User: A methionine sits among a cluster of prolines at the site I want to cover on a mannose-6-phosphate isomerase-like protein, a member of the cupin superfamily from Hyphomicrobiales.

The target sequence is: MMDQDSRDRALVRRAGEGTGNQAFDLPRTFLVRSDEVNGAFSHWIEKVPAGAGPPMHVHHREQELFRVLAGQFRFWCAGEAQDLTDGDTVLIPKGAPHTFKNIGSSEGQLLITLTPGDGDGFFIEVERLGLHPSRDMPQIVEIAGRYGLEFVGPPPA

The starting minibinder, 63 residues long, is: MKALLAVLALSMIAPEIDTSGWKALYEKENRVIFQDKDGDYWIVYWDEEEKELSHARIWEAPR

The two are predicted to dock like this:
């Protein structure tokens, strides 16, 4: 009945295409969502304004791989910092407290992969519910907990 | 209001503010007062009219 070709075909995502997301007023483009690959991973581009970055946090279920597509970024992991630029890659181990900051003067871009992939659901749910940190931080933290995401403090200096 | 939630929210709302090393001095139902690493005092509070968190530097330490 159903054509089996889609199960054996490459999933192609063209530049500038993908599922958009605006959670936390940070533009994201999902290139591969977890639900498209049976939870194996999720993969997205995140545009990061100058000086922006998330709070210090832990993914209890996932490794998180970052590649800098454009810009200057400082990454902290387990108390150590590394400055990365175009083409550099950093892997954050599962369970390691980490964050990053765009330390450049213009918008940066990161390619981000979570493996396994379910954590993309956090951003999808936050956007779907219209949540914002100025109003809804307790609910955001509760949802994060369901995805194994723990916010542990403000970003470092 | 829990200090961790307040500082998390602030760090996402106003990333230009360096919240590292902030210490909570008072936690009340609708506000938290922090001291930053330079000794300045900040408030993070629930604005009942706007239905959202707001913040302000409320005292600057002498140099």
């Amino acid at each position: 009945m159903m054509d089996q070709d889609s199960r054996d075909r490459a999933l192609v995502r063209r530049a500038g295409e993908g599922t958009g997301n605006q959670a936390f007023d940070l533009p994201r483009t999902f290139l591969v969502r977890s639900d498209e690959v049976n939870g194996a991973f999720s993969h997205w581009i995140e545009k990061v304004p100058a000086g922006a970055g998330p709070p210090m946090h832990v993914h209890h279920r996932e490794q998180e791989l970052f590649r800098v597509l454009a810009g200057q970024f400082r990454f902290w992991c387990a108390g150590e910092a590394q400055d990365l630029t175009d083409g550099d890659t950093v892997l954050i181990p599962k369970g390691a407290p980490h964050t990053f900051k765009n330390i450049g003067s213009s918008e940066g871009q990161l390619l981000i992969t979570l493996t396994p992939g379910d954590g993309d659901g956090f951003f999808i749910e936050v956007e779907r519910l219209g949540l914002h940190p100025s109003r809804d931080m307790p609910q955001i933290v509760e949802i994060a907990g369901r995805y194994g995401l723990e916010f542990v403090g403000p970003p470092p200096a | 209001m829990k200090a961790l939630l307040a500082v998390l929210a602030l760090s996402m709302i106003a990333p230009e503010i360096d919240t590292s090393g902030w210490k909570a001095l008072y936690e009340k139902e609708n506000r938290v007062i922090f001291q930053d690493k330079d000794g300045d005092y900040w408030i993070v509070y629930w604005d009942e009219e706007e239905k959202e968190l707001s913040h302000a530097r409320i005292w600057e330490a002498p140099r």

How do they meet?

Reply: That methionine is target Met137, in a helix. The binder's first helix lies across it, touching it through Leu8, Ala9 and Met12, while binder Leu5, Val7, Ser11 and Ile13 meet the surrounding prolines. The following binder loop runs along the target's proline-rich tail, and the binder's fourth strand hydrogen-bonds to target Ser134. All structures and outcomes here are computed, and none is backed by experiment. Each trial is compared with the parent, the best design up to that point.

User: What happens with binder Leu8 to Phe?

Reply: It is expected to hurt badly. Leu8 nestles among target Pro55, Met137, Phe151 and Gly153, and with Phe the binder has no reliable placement. Both side chains are hydrophobic, so the likely problem is fitting a larger, rigid ring into that space.

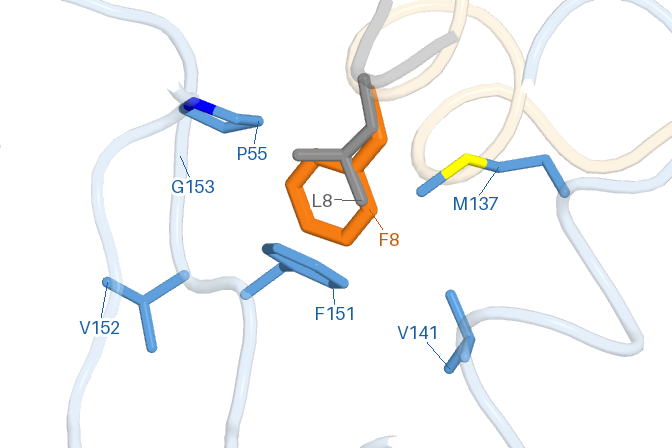
Binder Leu8 (gray) to Phe (orange), with target residues in blue, including Pro55, Met137, Phe151 and Gly153. Each close-up shows one of several predicted models, with close polar atoms joined by dashes; the text follows the consensus of the predictions, so the two can differ.

User: And binder Leu4 to Asn?

Reply: The predicted effect is negative. Leu4 only grazes target Phe151, Val152 and Gly153, yet the variant's docking is uncertain. Such light contact explains little, though Asn is a poorer helix former and may unsettle the first helix.

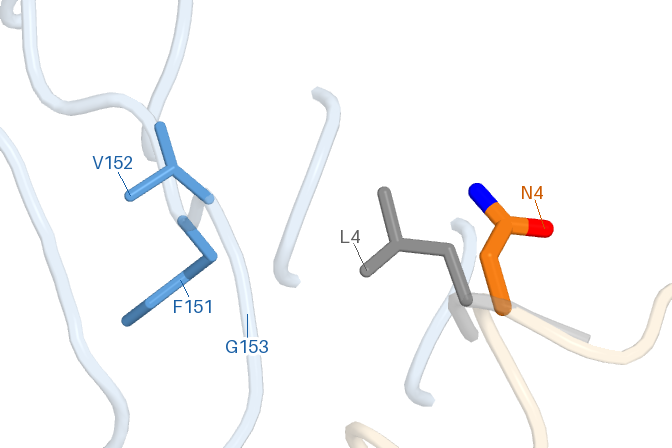
Binder Leu4 to Asn, beside target Phe151, Val152 and Gly153.

User: What about Leu53 to Phe, in the binder's fourth strand?

Reply: It underperforms by a wide margin in silico. Leu53 rests against target Ser134 and shares a backbone-to-backbone hydrogen bond with it, whereas the variant finds no dependable position. Phe has the same backbone groups, so its bulk may be what disturbs this close approach.

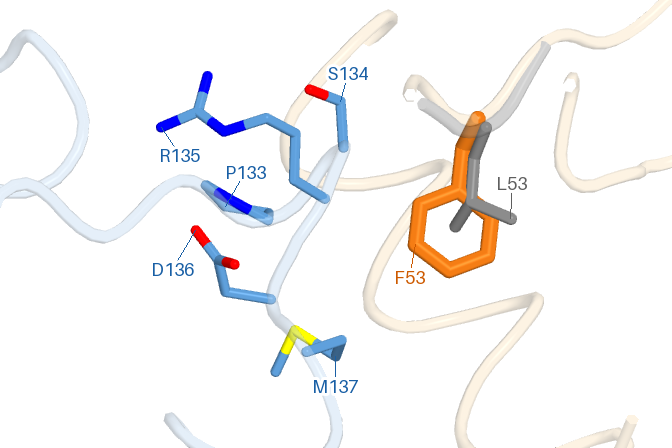
Binder Leu53 to Phe, overlaid on the parent's pose, with target Pro133 through Met137.

User: How does binder Met12 to Tyr fare?

Reply: It is computed to be strongly unfavorable. Met12 reaches from the first helix to target Phe24, Pro55, Pro133 and Met137, and no convincing complex emerges with Tyr. A flexible methionine can probably follow this nonpolar surface better than a stiff ring with a polar tip.

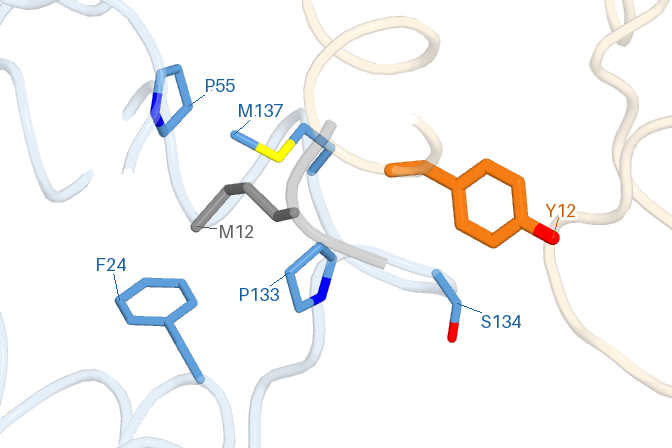
Binder Met12 to Tyr, overlaid on the parent's pose, near target Phe24, Pro55, Pro133 and Met137.

User: Suppose binder Ile13 to Phe comes together with Asp18 to Tyr?

Reply: The pair is expected to hurt greatly. In the parent, helix residue Ile13 leans on target Pro133 and Ser134, and loop residue Asp18 just brushes target Ala157. The variant cannot be placed with confidence. Crowding at position 13 is plausible, but either substitution could be responsible.

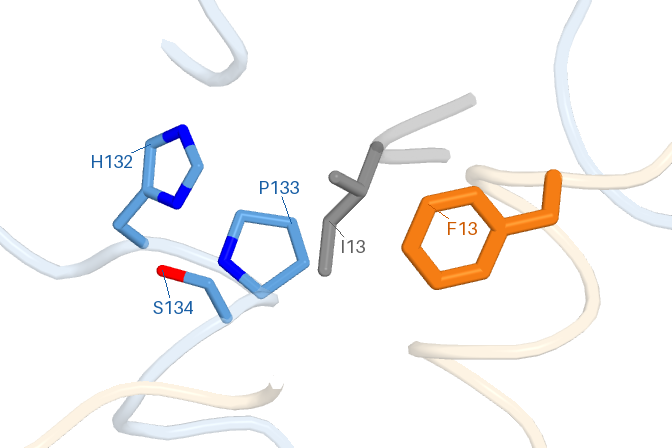
Binder Ile13 to Phe, overlaid on the parent's pose, with target His132, Pro133 and Ser134.

User: What does binder Leu8 to Tyr do?

Reply: Its predicted effect is strongly negative. The fit of Leu8 against target Pro55, Met137, Phe151 and Gly153 gives way to an uncertain arrangement. With Phe and Tyr behaving alike, this hollow seems too tight for an aromatic ring.

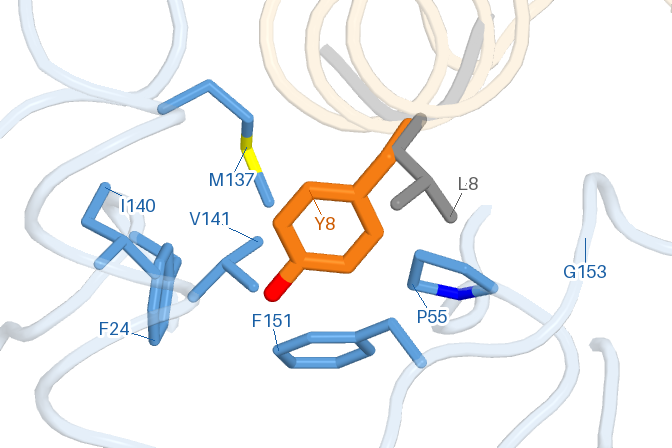
Binder Leu8 to Tyr, overlaid on the parent's pose, among target residues including Pro55, Met137, Phe151 and Gly153.

User: And binder Leu5 to Phe?

Reply: It underperforms in silico. Leu5, early in the first helix, lies against Pro138 and Val141 of the target helix, while the Phe variant has no clear docking position. A ring may be too bulky where the two helices meet.

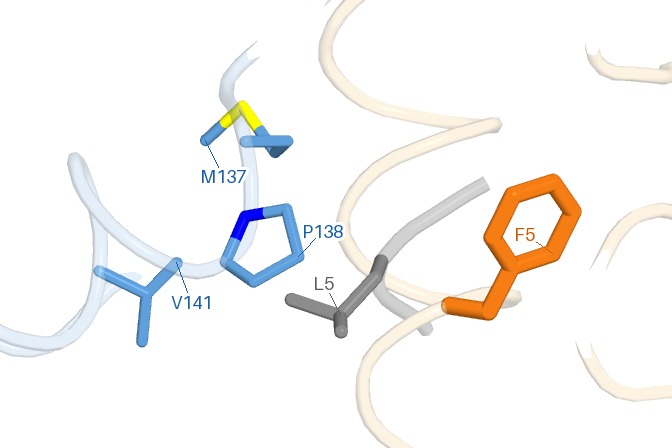
Binder Leu5 to Phe, overlaid on the parent's pose, facing target Met137, Pro138 and Val141.

User: What about binder Leu5 to Asp with Tyr26 to Lys?

Reply: This pair far outperforms the parent in silico, and both substitutions are carried forward. Asp5 keeps the contact with target Pro138 and trades target Val141 for Met137. Position 26, in the binder's first strand, has no lasting target contact before or after. The gain comes despite binder Glu52 losing its hydrogen bond to target Ser134.

A shorter side chain may let the helices settle together, and a negative charge often suits the start of a helix. Lys26 could also act through the binder's fold, so neither gets sole credit.

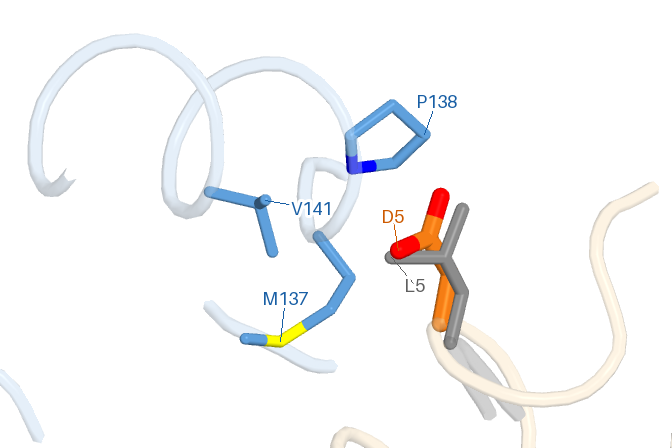
Binder Leu5 to Asp, facing target Met137, Pro138 and Val141.

User: How about binder Ala9 to Gly with Lys51 to Asp?

Reply: Together they are computed to be highly unfavorable. Ala9 sets its methyl group against target Pro133 and Met137, and Lys51, in the fourth strand, skims target Arg135. The variant's placement is unreliable. Gly removes that methyl and tends to loosen helices, which could explain the loss, but the charge reversal may contribute too.

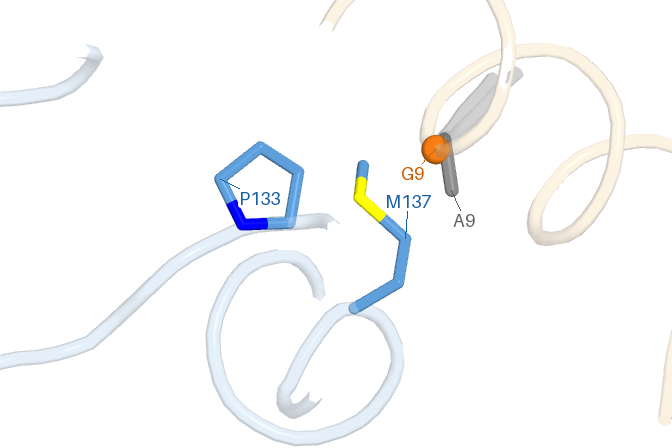
Binder Ala9 to Gly, beside target Pro133 and Met137.

User: What comes of binder Tyr41 to Leu?

Reply: It is expected to help greatly, and this variant becomes the parent. Position 41 is in the binder's third strand, where neither Tyr nor Leu keeps contact with the target, so the contacts do not explain the gain. An effect on the binder's own packing is one possibility.

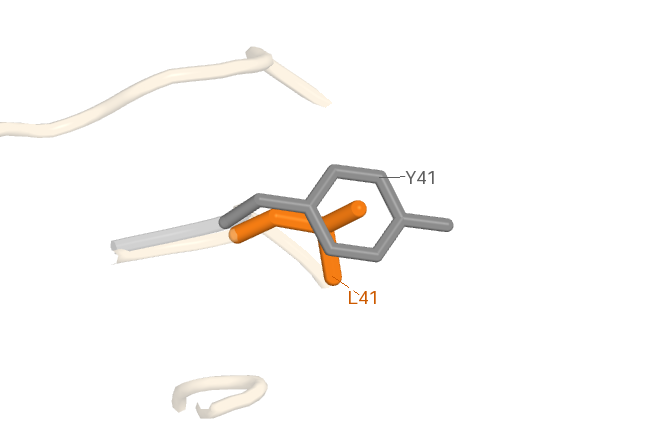
Binder Tyr41 to Leu, with no target residue close enough to draw.

User: And binder Asp5 to Ser with Pro15 to Arg?

Reply: The predicted effect is negative and large. In the parent, Asp5 sits against target Met137 and Pro138, while loop residue Pro15 hardly reaches target Gly51. No trustworthy complex is predicted for the variant. Ser may give up useful contact, or losing Pro may loosen the loop, and this trial cannot separate the two.

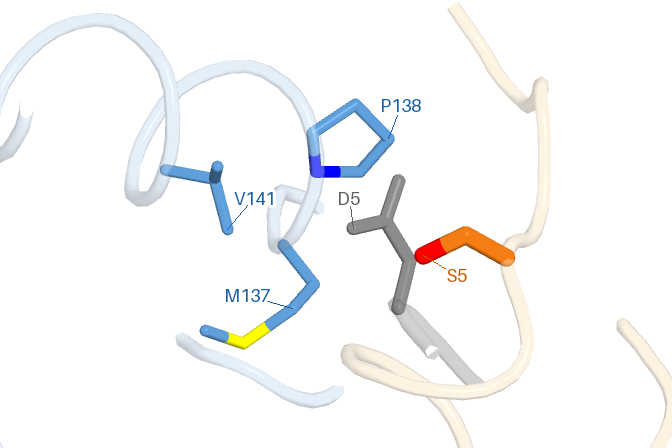
Binder Asp5 to Ser, overlaid on the parent's pose, with target Met137, Pro138 and Val141.

User: What does binder Lys51 to Asn do?

Reply: It is computed to be about neutral, so the parent keeps Lys. Either side chain makes only glancing contact with target Arg135. The positive charge seems dispensable, although that does not show whether the earlier Asp is tolerated here.

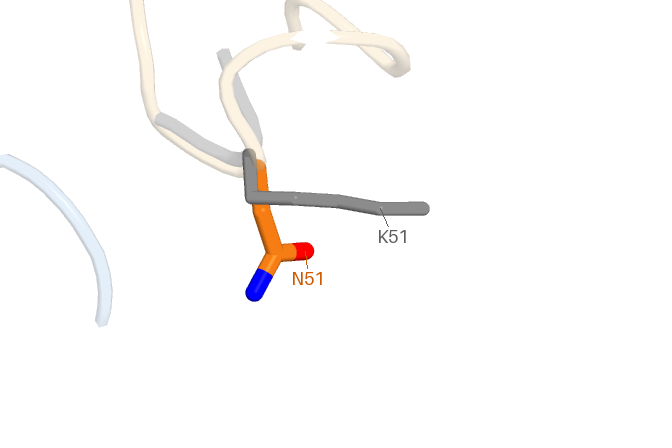
Binder Lys51 to Asn, with no target residue near enough to show.

User: Suppose binder Glu52 to Trp is combined with Leu53 to Lys?

Reply: That combination underperforms severely in silico. Both parent residues press against target Ser134, with Leu53 supplying the backbone hydrogen bond, and the variant has no well-defined position on the target. A bulky indole or a new positive charge near target Arg135 could disturb this strand, but their effects are not isolated.

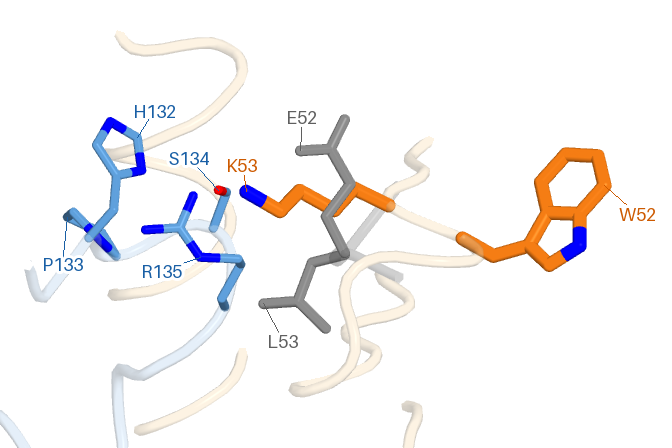
Binder Glu52 to Trp and Leu53 to Lys, overlaid on the parent's pose, with target His132 through Arg135.

User: How does binder Ser54 to Gly fare?

Reply: It is expected to make little difference, and the parent stays. Although it adjoins Leu53 in the fourth strand, position 54 has no persistent target contact as Ser or Gly, so there is probably little to lose.

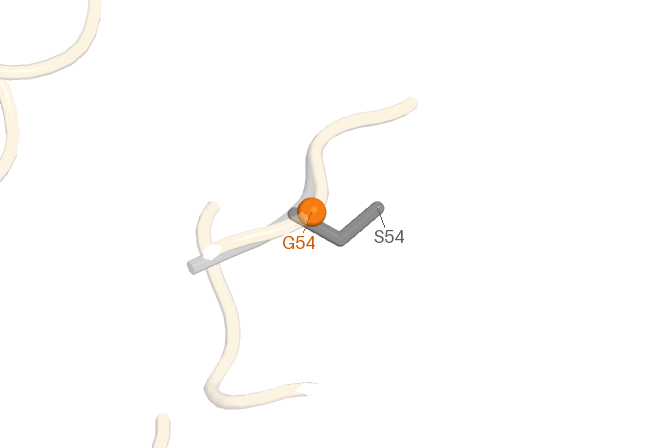
Binder Ser54 to Gly, with no target residue within drawing range.

User: What about binder Asp5 to Ser alone?

Reply: It is computed to be strongly unfavorable. Where Asp5 rests on target Met137 and Pro138, Ser only brushes target Met137 and Val141. This substitution could therefore account for the earlier loss alongside Pro15 to Arg, whose own effect remains unknown.

Ser may be too small and Phe too bulky here, though charge could also matter. The trial supports Asp over Ser, but does not establish how much Asp gains over the original Leu.

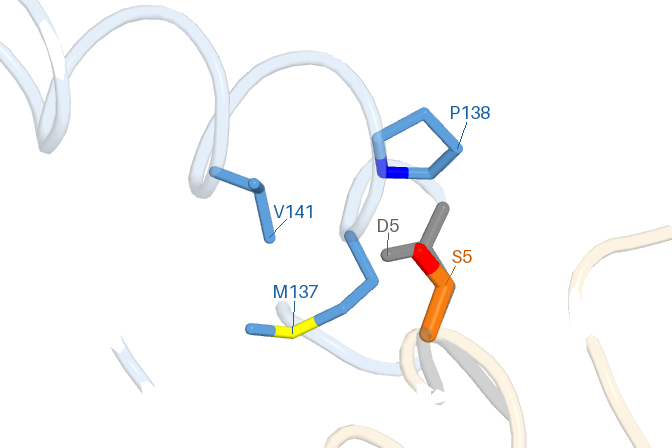
Binder Asp5 to Ser, facing target Met137, Pro138 and Val141.

User: And binder Glu60 to Lys?

Reply: The predicted effect is negligible, so Glu remains. This loop position has no sustained target contact with either charge, which probably explains the indifference.

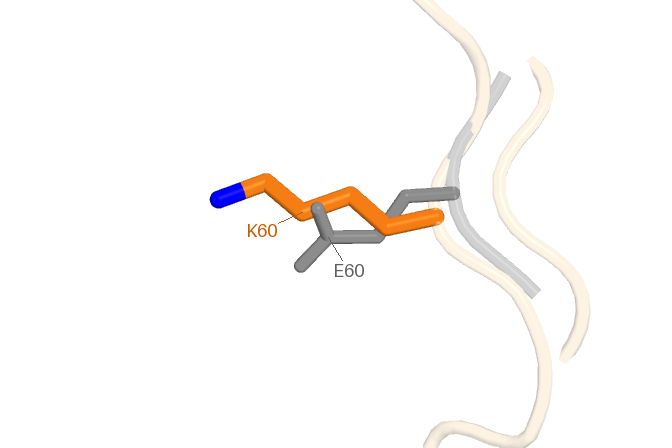
Binder Glu60 to Lys, with no target residue close enough to appear.

User: Which design comes out best overall?

Reply: The one carrying Leu5 to Asp, Tyr26 to Lys and Tyr41 to Leu. It far outperforms the start in silico, and its interface is predicted with confidence.

Its sequence is: MKALDAVLALSMIAPEIDTSGWKALKEKENRVIFQDKDGDLWIVYWDEEEKELSHARIWEAPR

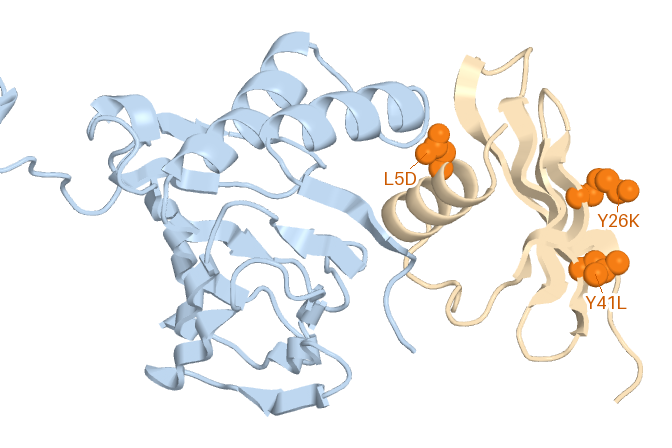
The whole final complex, with the target pale blue, the binder pale orange, and substituted binder residues Asp5, Lys26 and Leu41 as orange spheres.

User: So what does this target want from a binder?

Reply: The predictions favor a helix that lays nonaromatic, hydrophobic side chains around target Met137. Binder Leu8 fills the space by target Pro55 and Phe151, flexible Met12 reaches target Phe24, and small Ala9 joins Ile13 against target Pro133. At binder position 5, Asp is favored beside target Met137 and Pro138.

Around that core, binder Val7, Ser11, Asp18, Thr19 and Ser20 follow the target's tail from Pro154 to Ala157, and binder Trp46 meets target Arg135, though no trial isolates these positions. Binder Glu52 and Leu53 hold target Ser134, the leucine through a backbone hydrogen bond as well as packing. Away from the interface, the predictions favor binder Leu41, support Lys26 only in company with Asp5, and are indifferent to Asn51, Gly54 and Lys60.

They argue against aromatic rings at binder positions 5, 8, 12 and 53, Asn at 4 and Ser at 5. Gly9, Phe13, Trp52 and Lys53 are also suspect, but appear only in paired substitutions. On this proline-rich surface, predicted binding seems to depend more on close fit than on added bulk.